The binder covers a patch made mostly of the target's helices, with a few strand and loop residues at its edge. The target is an OmpR/PhoB-type domain-containing protein from Poseidonibacter, a member of a family best known for binding DNA.

Target sequence: MLTIQLKLSEQIEDKFTSKLKKEDLTDSEYISRLIENDLDSRIDLGEGFYYNKYLDRLYNQENKVIVLTKIEREIVITLIEYRGELVPVDIITKRSWKKDDVSIYTFRNLIKKIRDKTYFKLIKSRSNLGYSINFEPNEKGLNQVKLK

The binder is a 79-residue minibinder. The design below is the parent at the outset, and a mutation is carried forward only if it is predicted to do better than the parent of the moment.

Starting design: NEEEIEEELERSFSKYSREDLLELLKEAMDFATEGMRKSIESVKNGKMSEEEFVEKYKNENKEFIIEILVLIRLIKEKQ

Predicted structure:
């Protein structure tokens, strides 16, 4: 069992107490839910980078939000959804652009831009199989994602 | 223009390690024909000049050709 002590400002304490009463929760139940959500929301991407799936935000090692374009974000989210697997380019492009005829050069340019905003090994490639995102714990024994 | 593309790629790729540049070149080669992959090796080992490579592949995507040459150049510079 873990015991914690909180020191809150008077204003925050009042809001906290009101929230507990409104939701009919003990302080322990509410705090435990917040901690579990925060810990379960974080996907560690290596080098101190992480994704928060509840906030839908990518963070660097300084806990600052990394700003991605819409398509860059769709690429990253697709790779995160398939973490532990190699994702073929046509799956990534179809999910990210919602169309079939994305040029490979356009795709490669977006990968370069994502790496510039993050770090090189965030996105890994394996010849003729596809791309994967780095995450922790390890990704040994990656399998290729197949189209249905 | 081609000069701006080259400068941007040099700026971006210069910060990567030689190991990472080799991996990036391998990624690029996945999208090359077998003939182009052989030509890339010839440029790497000095059997083909950059000018000969550009002329041979003048009808290919210019950004792609420039990317390959920038990668080879930087890999050689970093030893």
């Amino acid at each position: 069992m873990l015991t914690i002590q909180l020191k809150l400002s008077e204003q925050i304490e009042d809001k906290f107490t009101s929230k507990l009463k409104k939701e009919d929760l003990t302080d322990s139940e509410y705090i435990s839910r917040l901690i579990e959500n925060d810990l379960d929301s974080r996907i560690d991407l290596g080098e101190g980078f992480y994704y928060n799936k509840y906030l839908d935000r990518l963070y660097n090692q300084e806990n600052k939000v990394i700003v991605l374009t819409k398509i860059e974000r769709e690429i990253v989210i697709t790779l995160i959804e398939y973490r532990g697997e190699l994702v073929p380019v046509d799956i990534i492009t179809k999910r990210s652009w919602k169309k079939d005829d994305v040029s490979i050069y356009t795709f490669r340019n977006l990968i370069k831009k994502i790496r510039d905003k993050t770090y090189f090994k965030l996105i890994k490639s394996r010849s003729n199989l596809g791309y994967s995102i780095n995450f922790e714990p390890n990704e040994k024994g990656l399998n290729q994602v197949k189209l249905k | 223009n081609e000069e701006e593309i080259e400068e941007e790629l040099e700026r971006s790729f210069s910060k990567y390690s030689r190991e990472d540049l080799l991996e990036l070149l391998k990624e690029a080669m996945d999208f090359a024909t077998e003939g182009m992959r052989k030509s890339i090796e010839s440029v790497k080992n000095g059997k083909m000049s950059e000018e000969e490579f550009v002329e041979k592949y003048k009808n290919e995507n210019k950004e792609f050709i420039i990317e390959i040459l920038v990668l080879i150049r930087l890999i050689k510079e970093k030893q």

The patch is rich in positive charge, with Arg108, Lys112, Arg115 and Lys121, but it also offers the aromatic rings of Tyr105, Phe120 and Tyr131 and one acidic residue, Asp116. On the binder, helix 1, the loop after it and helix 2 cover much of this surface, and helix 5 reaches Tyr105, Arg108 and Lys112. Nothing here has been tested in the lab: the structures and the effects on binding are all model predictions.

### Glu8Asp on helix 1

This mutation shortens an acidic side chain that has no lasting contact with the target. Is Glu8Asp something I'd regret ordering, binding-wise? Not really; predicted binding is about unchanged, and the parent stays. Asp8 finds no lasting contact either. The charge is the same and nothing at the interface changes, which probably explains the result.

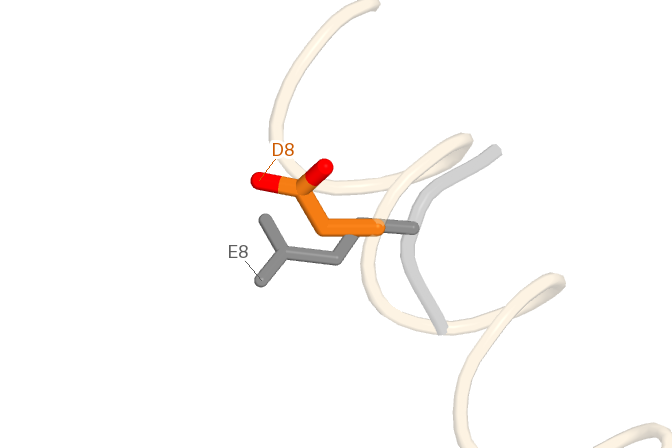
Close-up of Glu8Asp, with the old side chain in gray and the new one in orange; no target residue (these are blue in the close-ups) is near enough to be drawn. Each close-up shows one of several predicted models, with close polar atoms joined by dashes; a bond that most other predictions lack is treated as absent in the text.

### Glu23Pro on helix 2

In the parent, Glu23 lies against the target's Phe120. What's the effect of Glu23Pro on binding to the target? Negative, and strongly so by prediction; the parent stays. Pro23 still touches Phe120, but two salt bridges disappear elsewhere: Asp20 with Lys121, and Glu67 with Lys112. Proline fits poorly inside a helix, so a disturbed helix 2 is a likely cause.

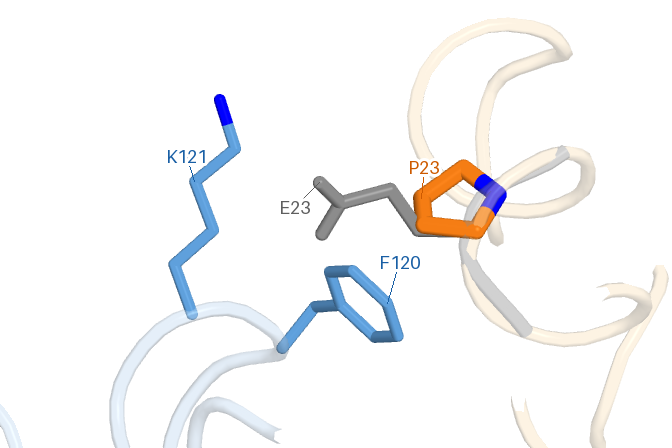
Close-up of Glu23Pro with the target's Phe120 and Lys121.

### Leu24Ile on helix 2

Leu24 also sits against Phe120. Is Leu24Ile tolerated without loss of affinity? Yes, the model expects affinity to stay about level, and the parent is kept. Ile24 holds the same contact, as might be expected from a greasy side chain of equal size. Glu23 also gains a salt bridge with Lys121 and Glu27 a hydrogen bond to Ser125, yet neither shows up as a predicted gain.

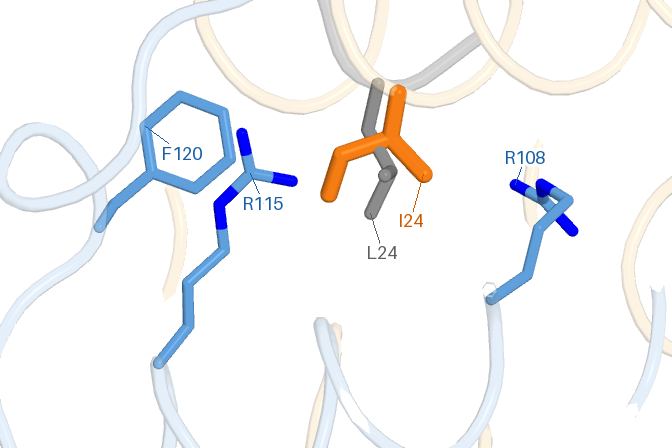
Close-up of Leu24Ile with the target's Arg108, Arg115 and Phe120.

### Glu27Asp on helix 2

Glu27 forms a salt bridge with Arg115 and rests on Ser125. Could Glu27Asp boost the binder's hold on the target? No, it is predicted to weaken binding, and the parent stays. Asp27 pairs with Arg108 instead of Arg115 and hydrogen-bonds to Ser125. The charge survives, so the shorter side chain, which no longer pairs with Arg115, may be the weakness.

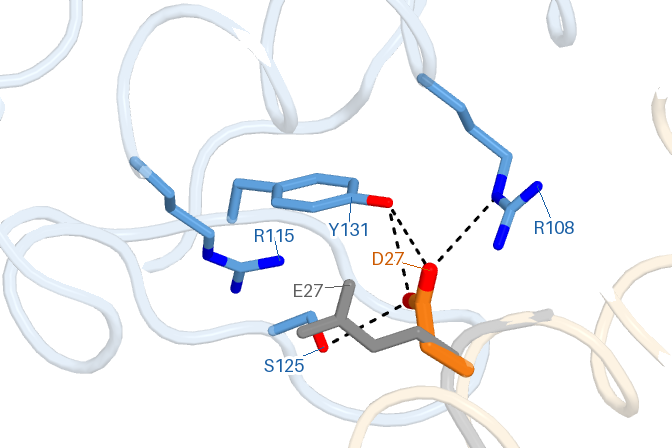
Close-up of Glu27Asp with the target's Arg108, Arg115, Ser125 and Tyr131.

### Ser42Asp on helix 3

Ser42 lies away from the target and makes no lasting contact. Is the Ser42Asp variant likely to gain or lose affinity? Likely neither; predicted affinity roughly holds, and the parent stays. Asp42 makes no lasting contact either, so the added negative charge is probably too remote to matter.

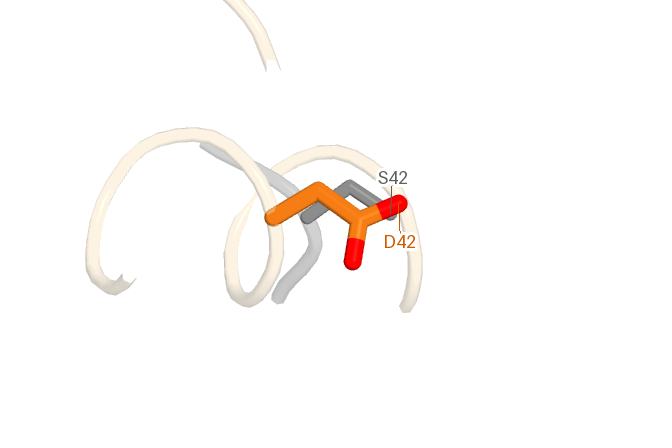
Close-up of Ser42Asp, with no target residue near enough to be drawn.

### Phe31Val on helix 2

Phe31 nestles against Ile104 and Arg108. Would I regret ordering Phe31Val, binding-wise? Probably; predicted binding gets worse, and the parent stays. Val31 still meets both residues, and new contacts appear around it: Glu23 with Lys121, Lys26 with Ser127 and Glu34 with Asn128. Asn61, however, loses its contact with Tyr105. Valine is smaller and has no ring, so it likely fills this greasy spot less well.

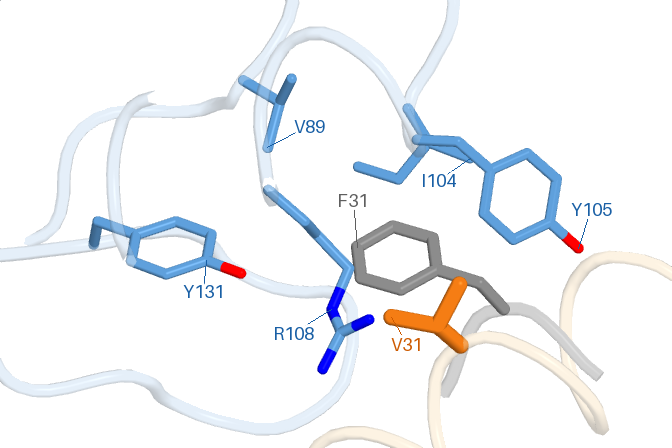
Close-up of Phe31Val with the target's Val89, Ile104, Tyr105, Arg108 and Tyr131.

### Leu9Asn on helix 1

Leu9 only grazes Lys112. What does Leu9Asn do to binding? Positive, by prediction, and this variant becomes the new parent. Asn9 forms a hydrogen bond to Lys112. A polar side chain probably suits a charged lysine better than a greasy one does.

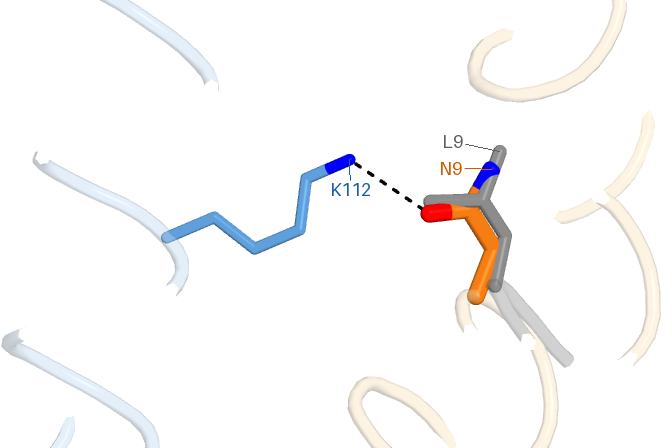
Close-up of Leu9Asn with the target's Lys112.

### Lys26Gln on helix 2

In the new parent, Lys26 makes only slight contact with Ser127. Is Lys26Gln tolerated without loss of affinity? Yes, with predicted affinity about unchanged; the parent stays. Gln26 touches Ser127 just as lightly. Losing the positive charge seems to cost little where the side chain does so little.

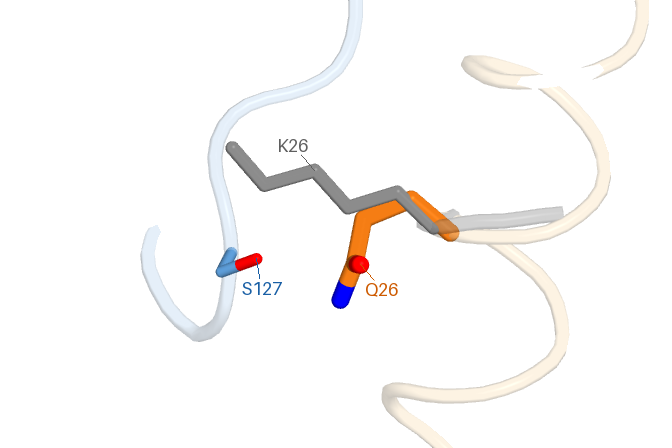
Close-up of Lys26Gln with the target's Ser127.

### Glu27Ser on helix 2

Glu27 still pairs with Arg115 and rests on Ser125. Could Glu27Ser strengthen the predicted binding to the target? No, the model expects a large loss, and the parent stays. Ser27 makes hydrogen bonds to Arg108 and Tyr131, but the salt bridge with Arg115 is gone. Serine is short and uncharged, so it is likely a poor partner for an arginine-rich spot.

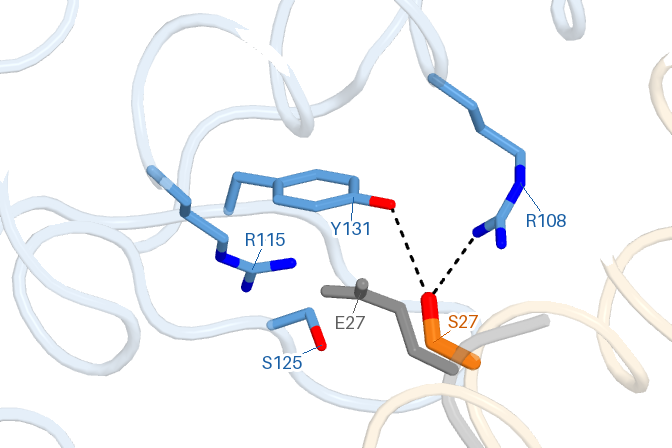
Close-up of Glu27Ser with the target's Arg108, Arg115, Ser125 and Tyr131.

### Lys15Asn in the loop after helix 1

Lys15 forms a salt bridge with Asp116 and also hydrogen-bonds to that residue's backbone. Is the Lys15Asn variant likely to gain or lose affinity? Likely neither; predicted affinity stays about the same, as does the parent. Asn15 has no lasting contact with the target. The lost salt bridge apparently contributes little here, though the contacts don't show why.

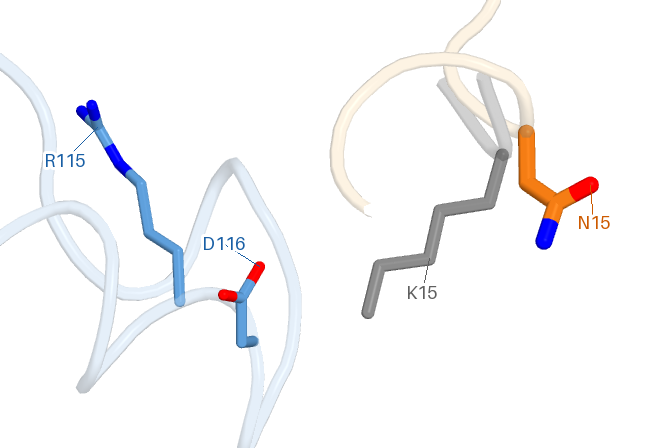
Close-up of Lys15Asn with the target's Arg115 and Asp116.

### Glu8Asp beside Asn9

The same mutation returns in a parent that now carries Asn9, where Glu8 just brushes Lys113. Is Glu8Asp one to regret this time? No, it is predicted to improve binding, and it becomes the new parent. Asp8 forms a salt bridge with Lys112, while Asn9 gives up its hydrogen bond to that lysine. Glu27 also gains a hydrogen bond to Tyr131. The new pairing of opposite charges is a plausible reason, though the gain at Glu27 may share in it.

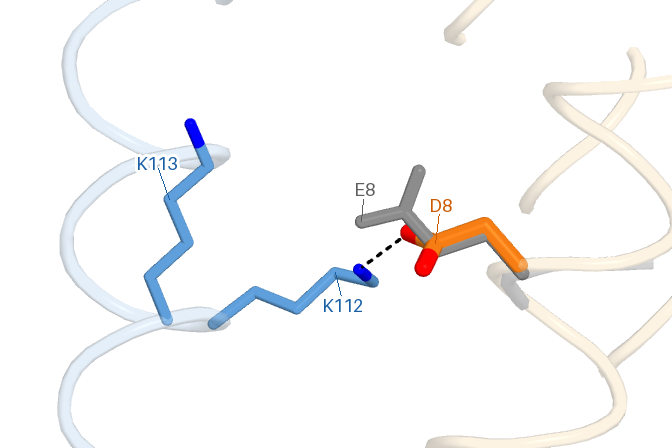
Close-up of Glu8Asp, beside Asn9, with the target's Lys112 and Lys113.

### Glu23Trp on helix 2

Glu23 lies against Phe120, as before. What's the effect of Glu23Trp on binding? Negative, with a large predicted loss; the parent stays. Trp23 hardly meets Phe120, despite being aromatic itself. Asp20 loses its salt bridge with Lys121, and Glu27 swaps its hydrogen bond to Tyr131 for one to Ser125, while Asn9 regains its bond to Lys112. Tryptophan is probably too bulky for this spot.

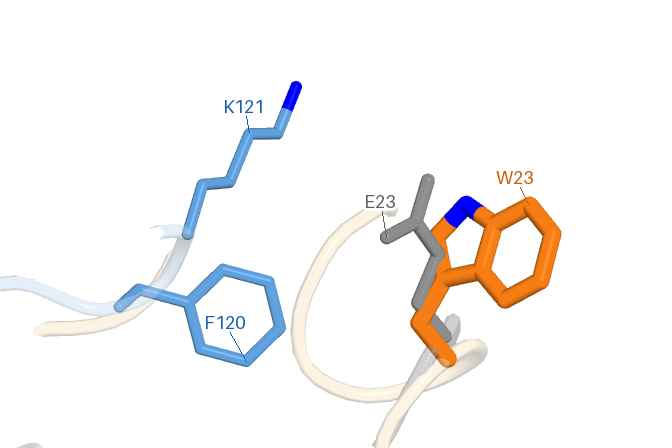
Close-up of Glu23Trp with the target's Phe120 and Lys121.

### Ala28Glu on helix 2

Ala28 is small and scarcely reaches Arg108. Is Ala28Glu tolerated without loss of affinity? No, a large loss is predicted, and the parent stays. Glu28 does form a salt bridge with Arg108, but Asp8 loses its own with Lys112, and Glu27 lets go of Tyr131. A long side chain probably crowds a place that suits a small one.

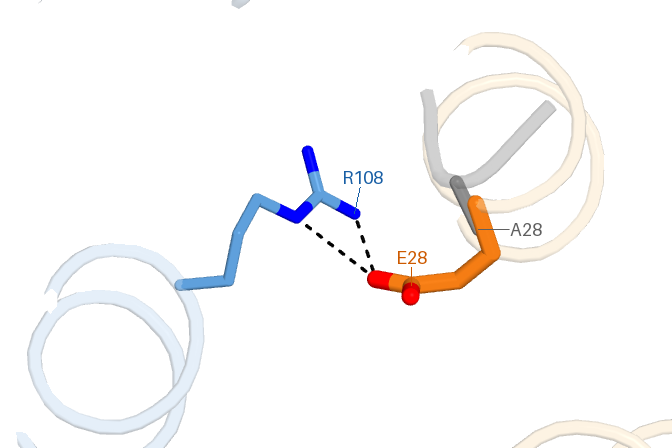
Close-up of Ala28Glu with the target's Arg108.

### Tyr16Lys in the loop after helix 1

Tyr16 sets its ring against Phe120. Could Tyr16Lys boost the binder's affinity for the target? No, the model predicts much weaker binding, and the parent stays. Lys16 still touches Phe120 and adds a salt bridge with Asp116, and Asn9 bonds to Lys112 again, but Glu27 loses Tyr131. The missing aromatic ring is the likeliest cost, one the new salt bridge does not seem to repay.

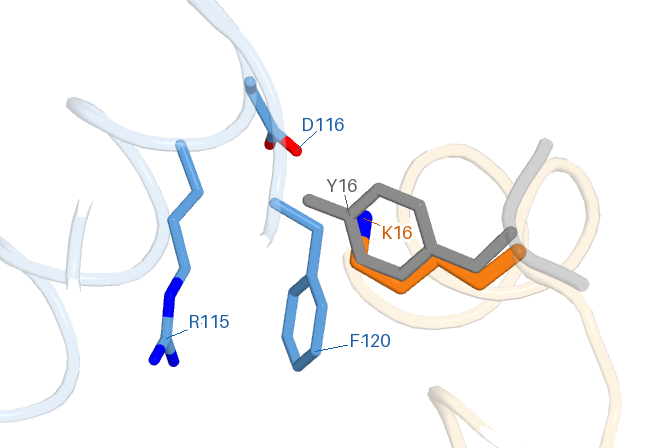
Close-up of Tyr16Lys with the target's Arg115, Asp116 and Phe120.

### Glu63Asp on helix 5

Glu63 has no lasting contact with the target. Is the Glu63Asp variant likely to gain or lose affinity? Likely neither; predicted affinity about holds, and the parent stays. Asp63 keeps the charge and is just as idle at the interface, which fits the flat result.

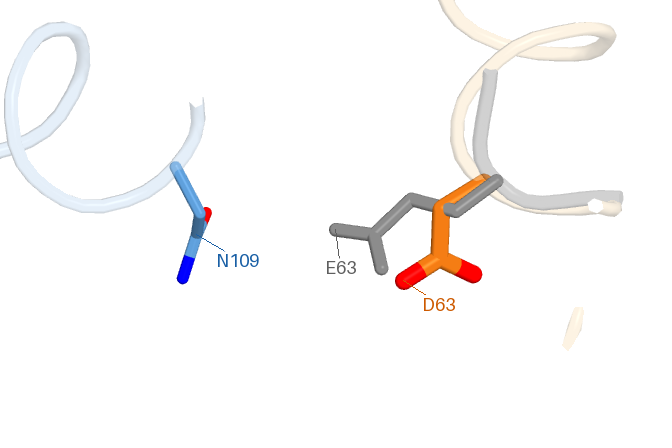
Close-up of Glu63Asp with the target's Asn109.

### Phe13Leu on helix 1

Phe13 lies against Lys112. Would Phe13Leu be a regrettable order for binding? Probably; predicted binding gets far worse, and the parent stays. Leu13 keeps no lasting contact. Asp8 loses its salt bridge with Lys112 and Glu27 its hold on Tyr131, while Tyr16, Glu27 and Glu67 pick up polar contacts with Asp116, Ser125 and Lys112. Leucine is smaller and lacks the ring, so it likely covers Lys112 less well.

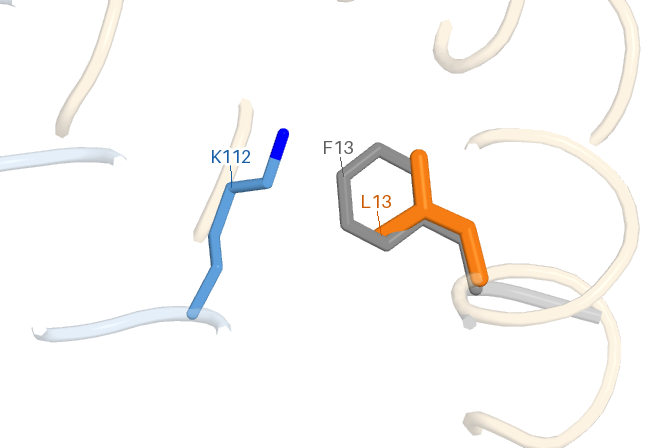
Close-up of Phe13Leu with the target's Lys112.

### The best design

The best design is the start with Glu8Asp/Leu9Asn, and it is predicted to bind far better than the start.

Final design: NEEEIEEDNERSFSKYSREDLLELLKEAMDFATEGMRKSIESVKNGKMSEEEFVEKYKNENKEFIIEILVLIRLIKEKQ

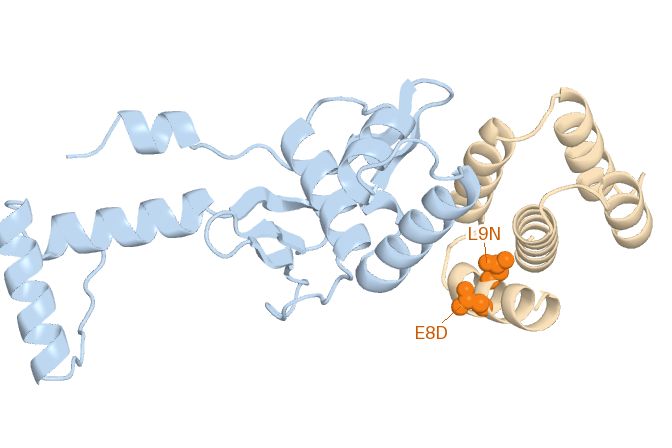
The whole final complex, with the target in pale blue, the binder in pale orange and the side chains that differ from the start as orange spheres.

### What this target wants from a binder

The predictions favor acidic side chains facing the target's lysines and arginines, set among well-placed aromatic rings. Position 27 carries much of the interface and wants glutamate: both aspartate and serine are predicted to be worse. Position 23 also favors glutamate, and both proline and tryptophan are predicted to cost a great deal there.

Aromatic residues matter at 13, 16 and 31, where Phe13 covers Lys112, Tyr16 meets Phe120, and Phe31 sits on Ile104 and Arg108. Position 24 does about equally well with leucine or isoleucine, both greasy; nothing polar is tried there. Position 28 is probably best kept small.

Near Lys112, asparagine at 9 is favored over leucine. Aspartate at 8 is predicted to help once Asn9 is present; in the starting design it changes little. Positions 15, 26, 42 and 63 tolerate the single change tried at each. Asp20, Asp30, Asn61, Phe64 and Glu67 also touch the target, but they are never varied, so their importance remains open.

What to avoid is trading a well-fitted side chain for one new salt bridge: Ala28Glu and Tyr16Lys both gain one, and both are predicted to bind far worse.